Client: The target is a DUF35 domain-containing protein from Mycolicibacterium thermoresistibile.

Its sequence: MMVDLDARHFSPAARGELWLPRCPRCHRWWWYPTEFGPCCASGYEWVEVPASGHVFTTTEVHRRFVDDFEIPYRVGLVIPDAAPEIRLVVRFRGRPQVGTPVRLDGVATTGAGSALVFAPA

The starting nanobody, numbered sequentially: QVQLVESGGGLVQAGDSLRLSCAASGRTLSHLGDGWFRQALGKEREFVAVIKSSSGSTYYTDSVKGRFTISRDNAKNTVYLQMNSLKPEDTAVYYCARILGLTLDPSRWVNDAGYWGQGTQVTVSS

Predicted starting complex, target first:
Amino acid sequence: MMVDLDARHFSPAARGELWLPRCPRCHRWWWYPTEFGPCCASGYEWVEVPASGHVFTTTEVHRRFVDDFEIPYRVGLVIPDAAPEIRLVVRFRGRPQVGTPVRLDGVATTGAGSALVFAPA
Amino acid sequence: QVQLVESGGGLVQAGDSLRLSCAASGRTLSHLGDGWFRQALGKEREFVAVIKSSSGSTYYTDSVKGRFTISRDNAKNTVYLQMNSLKPEDTAVYYCARILGLTLDPSRWVNDAGYWGQGTQVTVSS
Repeated sequence: MMVDLDARHFSPAARGELWLPRCPRCHRWWWYPTEFGPCCASGYEWVEVPASGHVFTTTEVHRRFVDDFEIPYRVGLVIPDAAPEIRLVVRFRGRPQVGTPVRLDGVATTGAGSALVFAPA
Repeated sequence: QVQLVESGGGLVQAGDSLRLSCAASGRTLSHLGDGWFRQALGKEREFVAVIKSSSGSTYYTDSVKGRFTISRDNAKNTVYLQMNSLKPEDTAVYYCARILGLTLDPSRWVNDAGYWGQGTQVTVSS
């Protein structure tokens, strides 16, 4: 069964809710969830957790002149407070430094797909 | 860790009101919300009310809607349950809980609590 990330993860995130998948048996968190399920079960349970974490990595992305309307933006990895074993690929609002606290602040949708947006807490 | 202490339980008559308090001490870095659960004799512990920390959104089990109100005083690190129009079926031990995450199904929310208080008895006589 395919995991519908738009329904489970991105739509709630647009409402400010962070939902993450874990094994319903051992409660280990998984990212990204696969169609085969987690370690001990055939599917994931989705759990709303505090929409907070800290910056694990960050970098700035610059577009070349082929994308005239793009501006530099920052991307990286967030470790959620509730799920320290996973890394969420996110865009950053502002310029938070590695190790600093951040909170979910919306969703950015582009031609490449959707990404969570995190901002300094 | 966090310690939760309930107070305000007692013996009352049907139709009376009670206000339960749950004072939290210690440190929790992050939590989704706080809740009240209850366990009647011979039954499983069940969800009564939840309040989310960030949004203040409240959720109630059907049998208490309109009669019970959950609230939180952040300055006192205390959550309350105002119980009005009490009925004999409300008789139970009431537990407060600090909630670290919530699954979609409220019938499973008793399993989502991270920290529990010791409980306070509420007995409603007819």

Consultant: The structures and the changes in binding described here are all predictions, not measurements.

Client: What does D to A at position 112, in the binder's CDR3, do?

Consultant: The calculation rates this variant about level with the parent, which stays as it is. D112 forms a salt bridge with the target's R22, whereas alanine makes no lasting contact. That charge pair apparently contributes little.

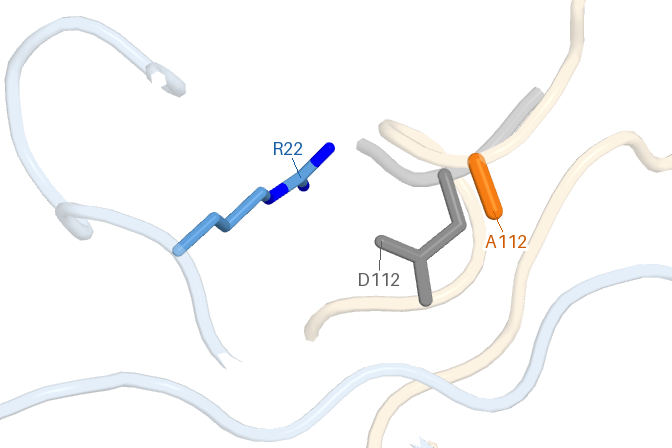
D to A at position 112 beside the target's R22, with the old side chain in gray, the new one in orange and target residues in blue. Each close-up shows one of several predicted models, with close polar atoms joined by dashes; the text follows the consensus of the predictions, so the two can differ.

Client: And L to I at position 102, also in CDR3?

Consultant: That is expected to be a much weaker binder. In the parent, the backbone of L102 hydrogen bonds to the backbone of E48, on a target strand. With isoleucine, no reliable binding arrangement emerges. Isoleucine branches right next to the main chain, which may interfere with that close pairing.

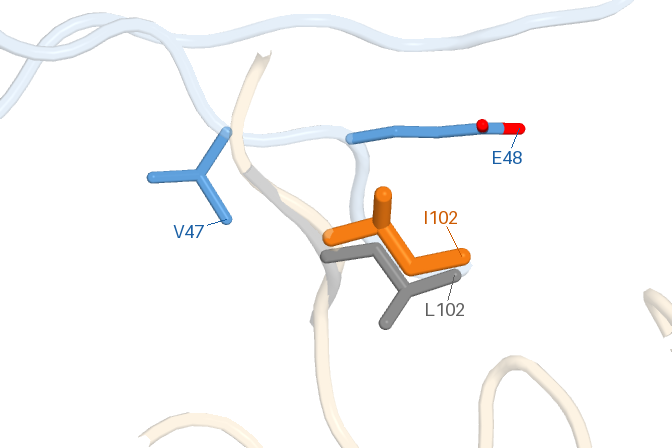
L to I at position 102, with the target's V47 and E48.

Client: What about its neighbour, T to D at position 103?

Consultant: The calculation strongly disfavors it. T103 only grazes the target's W19, R22, E45, W46 and V47, yet the aspartate variant cannot be placed on the target with confidence. A negative charge may be unwelcome so near E45 and the nonpolar V47.

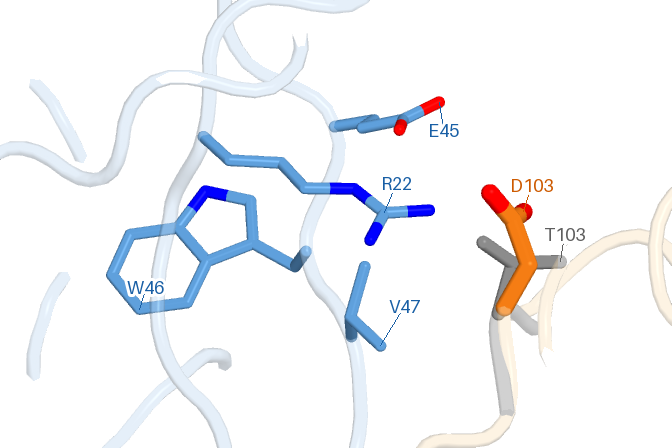
T to D at position 103, with the target's R22, E45, W46 and V47.

Client: In CDR2, how does K to S at position 52 fare?

Consultant: A far weaker binder is expected. The binder's K52 forms salt bridges with the target's E17 and E48, and without it the predicted complex becomes uncertain. Serine is short and neutral, so it presumably cannot satisfy these acidic side chains.

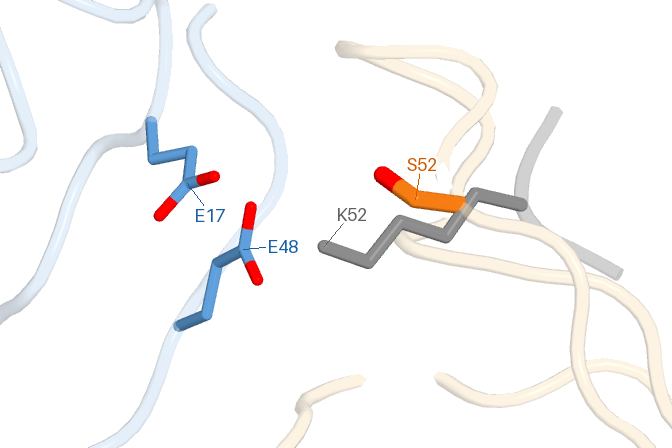
K to S at position 52, with the target's E17 and E48.

Client: In CDR1, what happens with L to D at position 32?

Consultant: This substitution is heavily disfavored by the calculation. L32 rests against the target's E48 and P50, while the aspartate variant finds no convincing fit. The likely cost is both the loss of nonpolar packing and a negative charge placed beside E48.

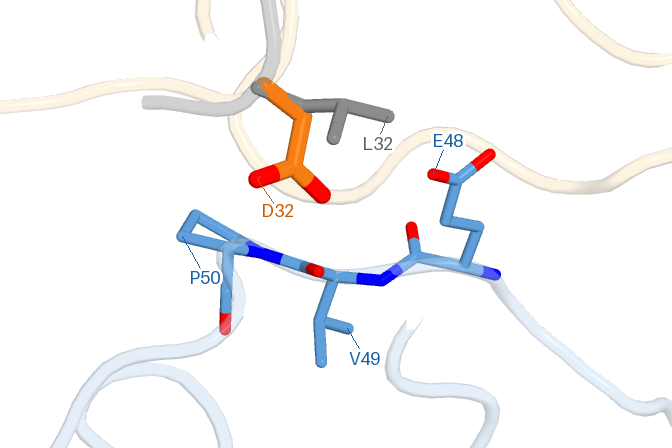
L to D at position 32, with the variant laid onto the parent's pose and the target's E48, V49 and P50 drawn.

Client: Suppose the substitution is K to R at position 52.

Consultant: Then the variant is expected to bind much more weakly. The lysine's salt bridges to the target's E17 and E48 give way to a complex with no dependable geometry, even though the positive charge remains. Taken with the serine result, this suggests that the site needs lysine's compact charged tip, which arginine's broad, flat group does not reproduce.

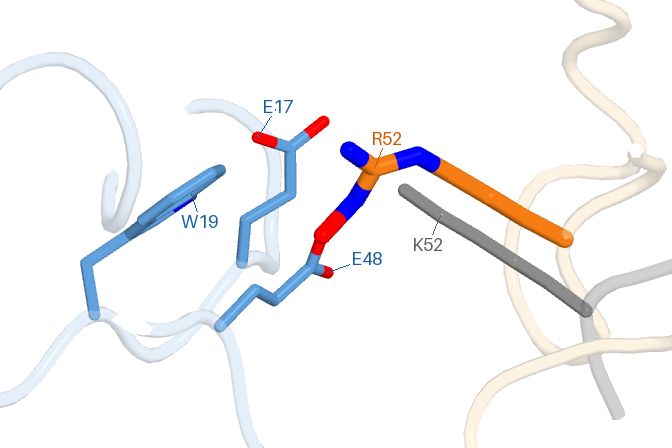
K to R at position 52, with the target's E17, W19 and E48.

Client: Back in CDR3, what of L to S at position 104?

Consultant: Predicted binding is essentially unchanged, so the parent is kept. Leucine lies against the target's W19, and serine does too. A large hydrophobic side chain does not seem necessary for this contact.

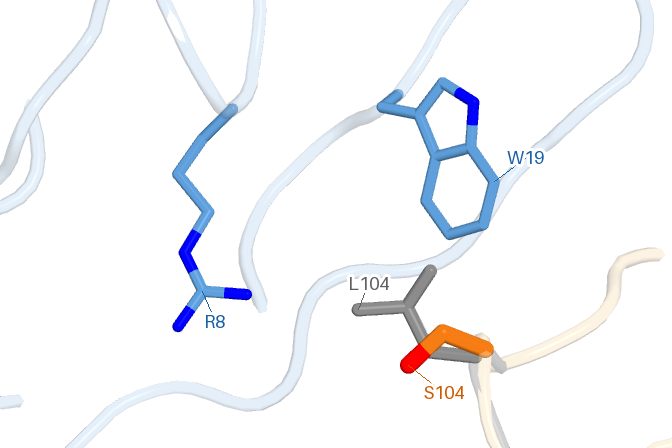
L to S at position 104, with the target's R8 and W19.

Client: How about T to S at position 103?

Consultant: It is strongly disfavored by the calculation. Threonine's light contacts around the target's E45, W46 and V47 are replaced by no trustworthy placement at all. Serine keeps the hydroxyl but lacks the methyl group. Since aspartate also fares badly, I infer that this position benefits from some nonpolar bulk, a restrained backbone, or both.

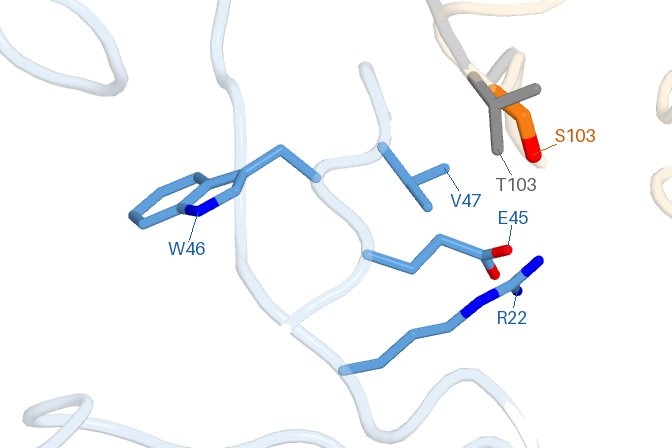
T to S at position 103, with the target's R22, E45, W46 and V47.

Client: What is the prediction for G to R at position 101, in CDR3?

Consultant: This variant is expected to be a weaker binder. G101 just brushes the target's V47 and E48. Arginine packs against V47, as the binder's T103 now does, but its positive charge sits near the target's R22. The binder's R108 also comes close to R22. Repulsion, or crowding where glycine takes up little room, may outweigh the added packing.

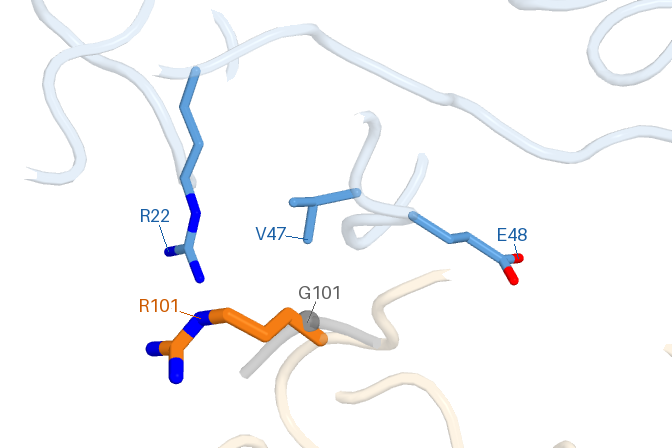
G to R at position 101, with the target's R22, V47 and E48.

Client: And G to L at position 101?

Consultant: The calculation disfavors that by a wide margin. Glycine sits lightly against the target's V47 and E48, but with leucine the binder has no well-defined position. Leucine is uncharged, so repulsion cannot be the whole explanation at this site. Lack of space is a plausible common cause.

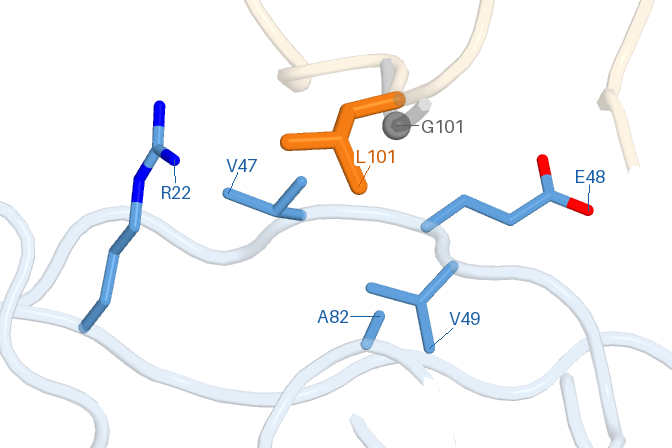
G to L at position 101, with the target's R22, V47, E48, V49 and A82.

Client: What does S to R at position 30, in CDR1, give?

Consultant: A weaker binder is expected, so the parent stands. S30 makes glancing contact with the target's P50, S52 and D81, and arginine forms a salt bridge with D81. The contacts do not explain the decline, but they show that a new charge pair need not improve a design.

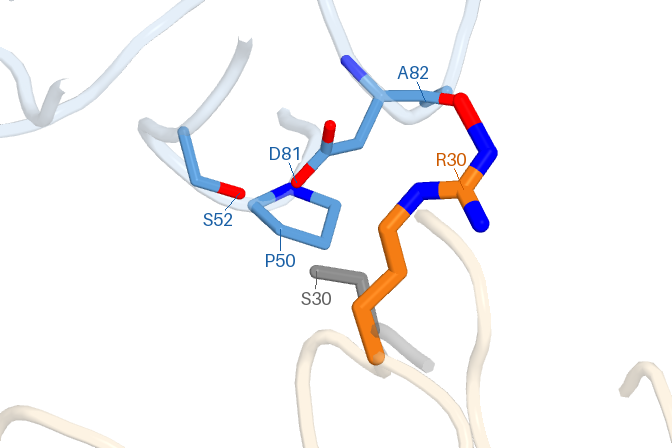
S to R at position 30, with the target's P50, S52, D81 and A82.

Client: What about G to V at position 101?

Consultant: Valine there is expected to make a far weaker binder. In place of glycine's slight contact with the target's V47 and E48, the prediction settles on no credible complex. All the replacements tried here do worse than glycine, which suggests a tight space or a backbone shape that glycine adopts most easily. Arginine may suffer least because its flexible chain can bend away.

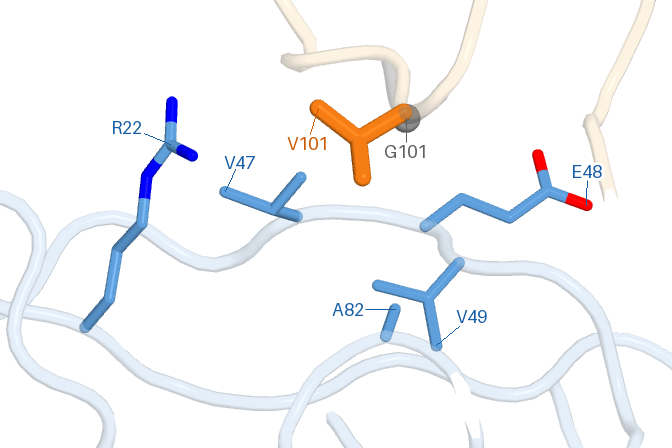
G to V at position 101, with the target's R22, V47, E48, V49 and A82.

Client: How does L to E at position 104 compare with the parent?

Consultant: It is favored by the calculation and becomes the new parent. Glutamate keeps leucine's packing against the target's W19 and adds a salt bridge with R8, on a target helix. Serine also touches W19 but brings no gain, so the benefit probably comes from a negative charge that can reach R8.

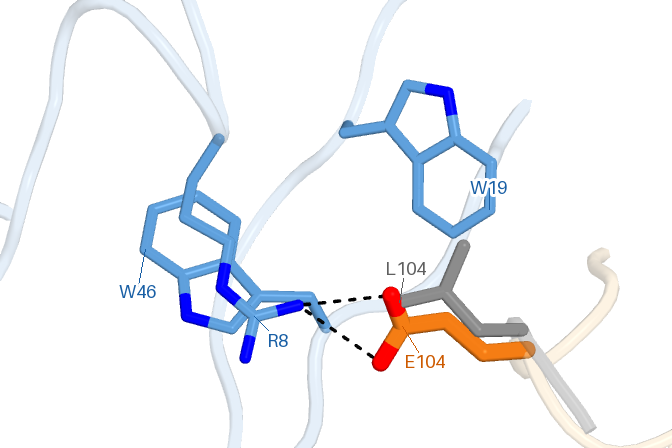
L to E at position 104, with the target's R8, W19 and W46.

Client: With E104 in place, what does I to V at position 99, in CDR3, do?

Consultant: The variant is expected to be a stronger binder, and it is carried forward. Neither isoleucine nor valine is in sustained contact with the target, so the contacts offer no explanation. The smaller side chain might help the loop settle, but that is conjecture.

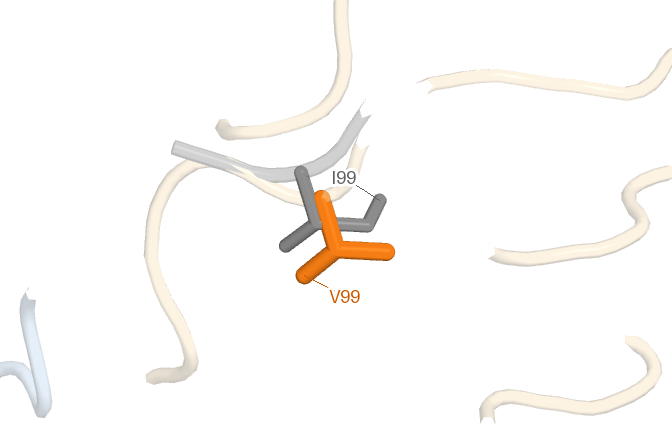
I to V at position 99, with no target residue close enough to be drawn.

Client: On the parent with V99 and E104, what about T to P at position 103?

Consultant: The calculation favors it, and the proline is kept. Where threonine only skims the target, proline packs against E45 and V47. The binder's E104 gains a main-chain hydrogen bond with the target's W46. The binder's R108 gains a hydrogen bond to the backbone of the target's P24, although it also approaches the like-charged R22. In CDR1, S30 loses a hydrogen bond to the target's S52.

Proline's nonpolar ring restricts the backbone and may hold CDR3 in a shape that suits the target strand. That would fit the poor results for serine and aspartate, which are more polar and more flexible, though those variants come from the starting design.

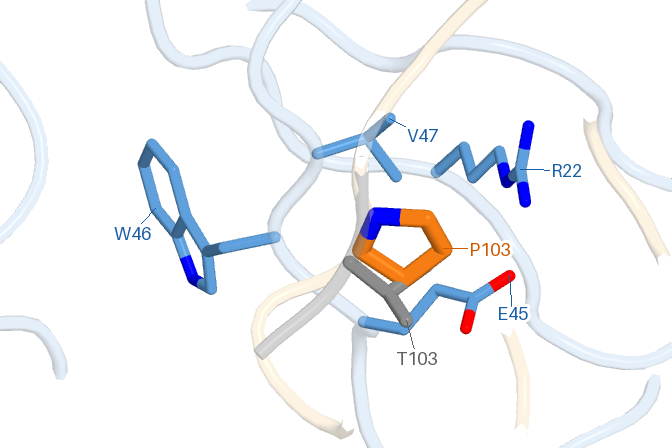
T to P at position 103, with the target's R22, E45, W46 and V47.

Client: Which design is best overall?

Consultant: The one combining I to V at position 99, T to P at position 103 and L to E at position 104. It is expected to be a much stronger binder than the starting nanobody, and its interface is predicted with confidence.

Its sequence: QVQLVESGGGLVQAGDSLRLSCAASGRTLSHLGDGWFRQALGKEREFVAVIKSSSGSTYYTDSVKGRFTISRDNAKNTVYLQMNSLKPEDTAVYYCARVLGLPEDPSRWVNDAGYWGQGTQVTVSS

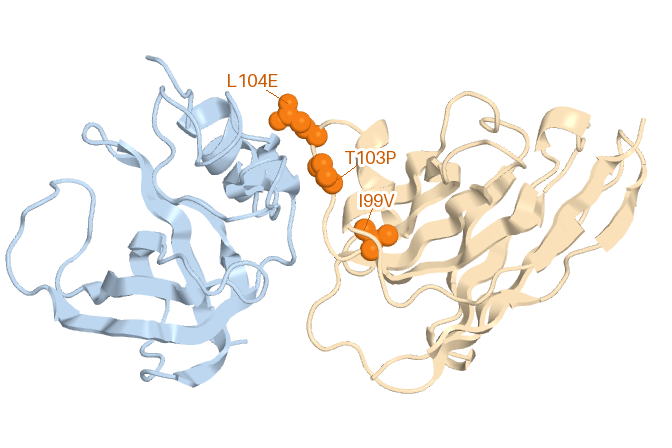
The whole final complex, with the target in pale blue, the binder in pale orange and the side chains that differ from the start as orange spheres.

Client: So what does this target want from a binder?

Consultant: The predictions favor a CDR3 that lies closely along the target strand from E45 to E48, with binder positions 102 and 104 pairing backbone to backbone with E48 and W46. That calls for glycine at 101, leucine at 102 and compact, rigid proline at 103. At 104 they favor glutamate, which can rest on the target's W19 and W46 while pairing with R8. Behind the interface, valine is preferred to isoleucine at 99.

In the other loops, they favor lysine at binder position 52 for the target's E17 and E48, and nonpolar leucine at 32 against E48 and P50. Serine is preferred to arginine at 30 and hydrogen bonds to the target's D81 in the final design. The binder's R108 forms a salt bridge with the target's E45, though no substitution tests its value, and the bridge from D112 to the target's R22 appears dispensable in the starting design.

The calculation argues against added bulk at binder position 101, branching next to the backbone at 102, serine or aspartate at 103, and an acidic side chain at 32. Even conservative substitutions, such as K to R at position 52, are strongly disfavored at the core of this interface, where shape seems to matter as much as charge.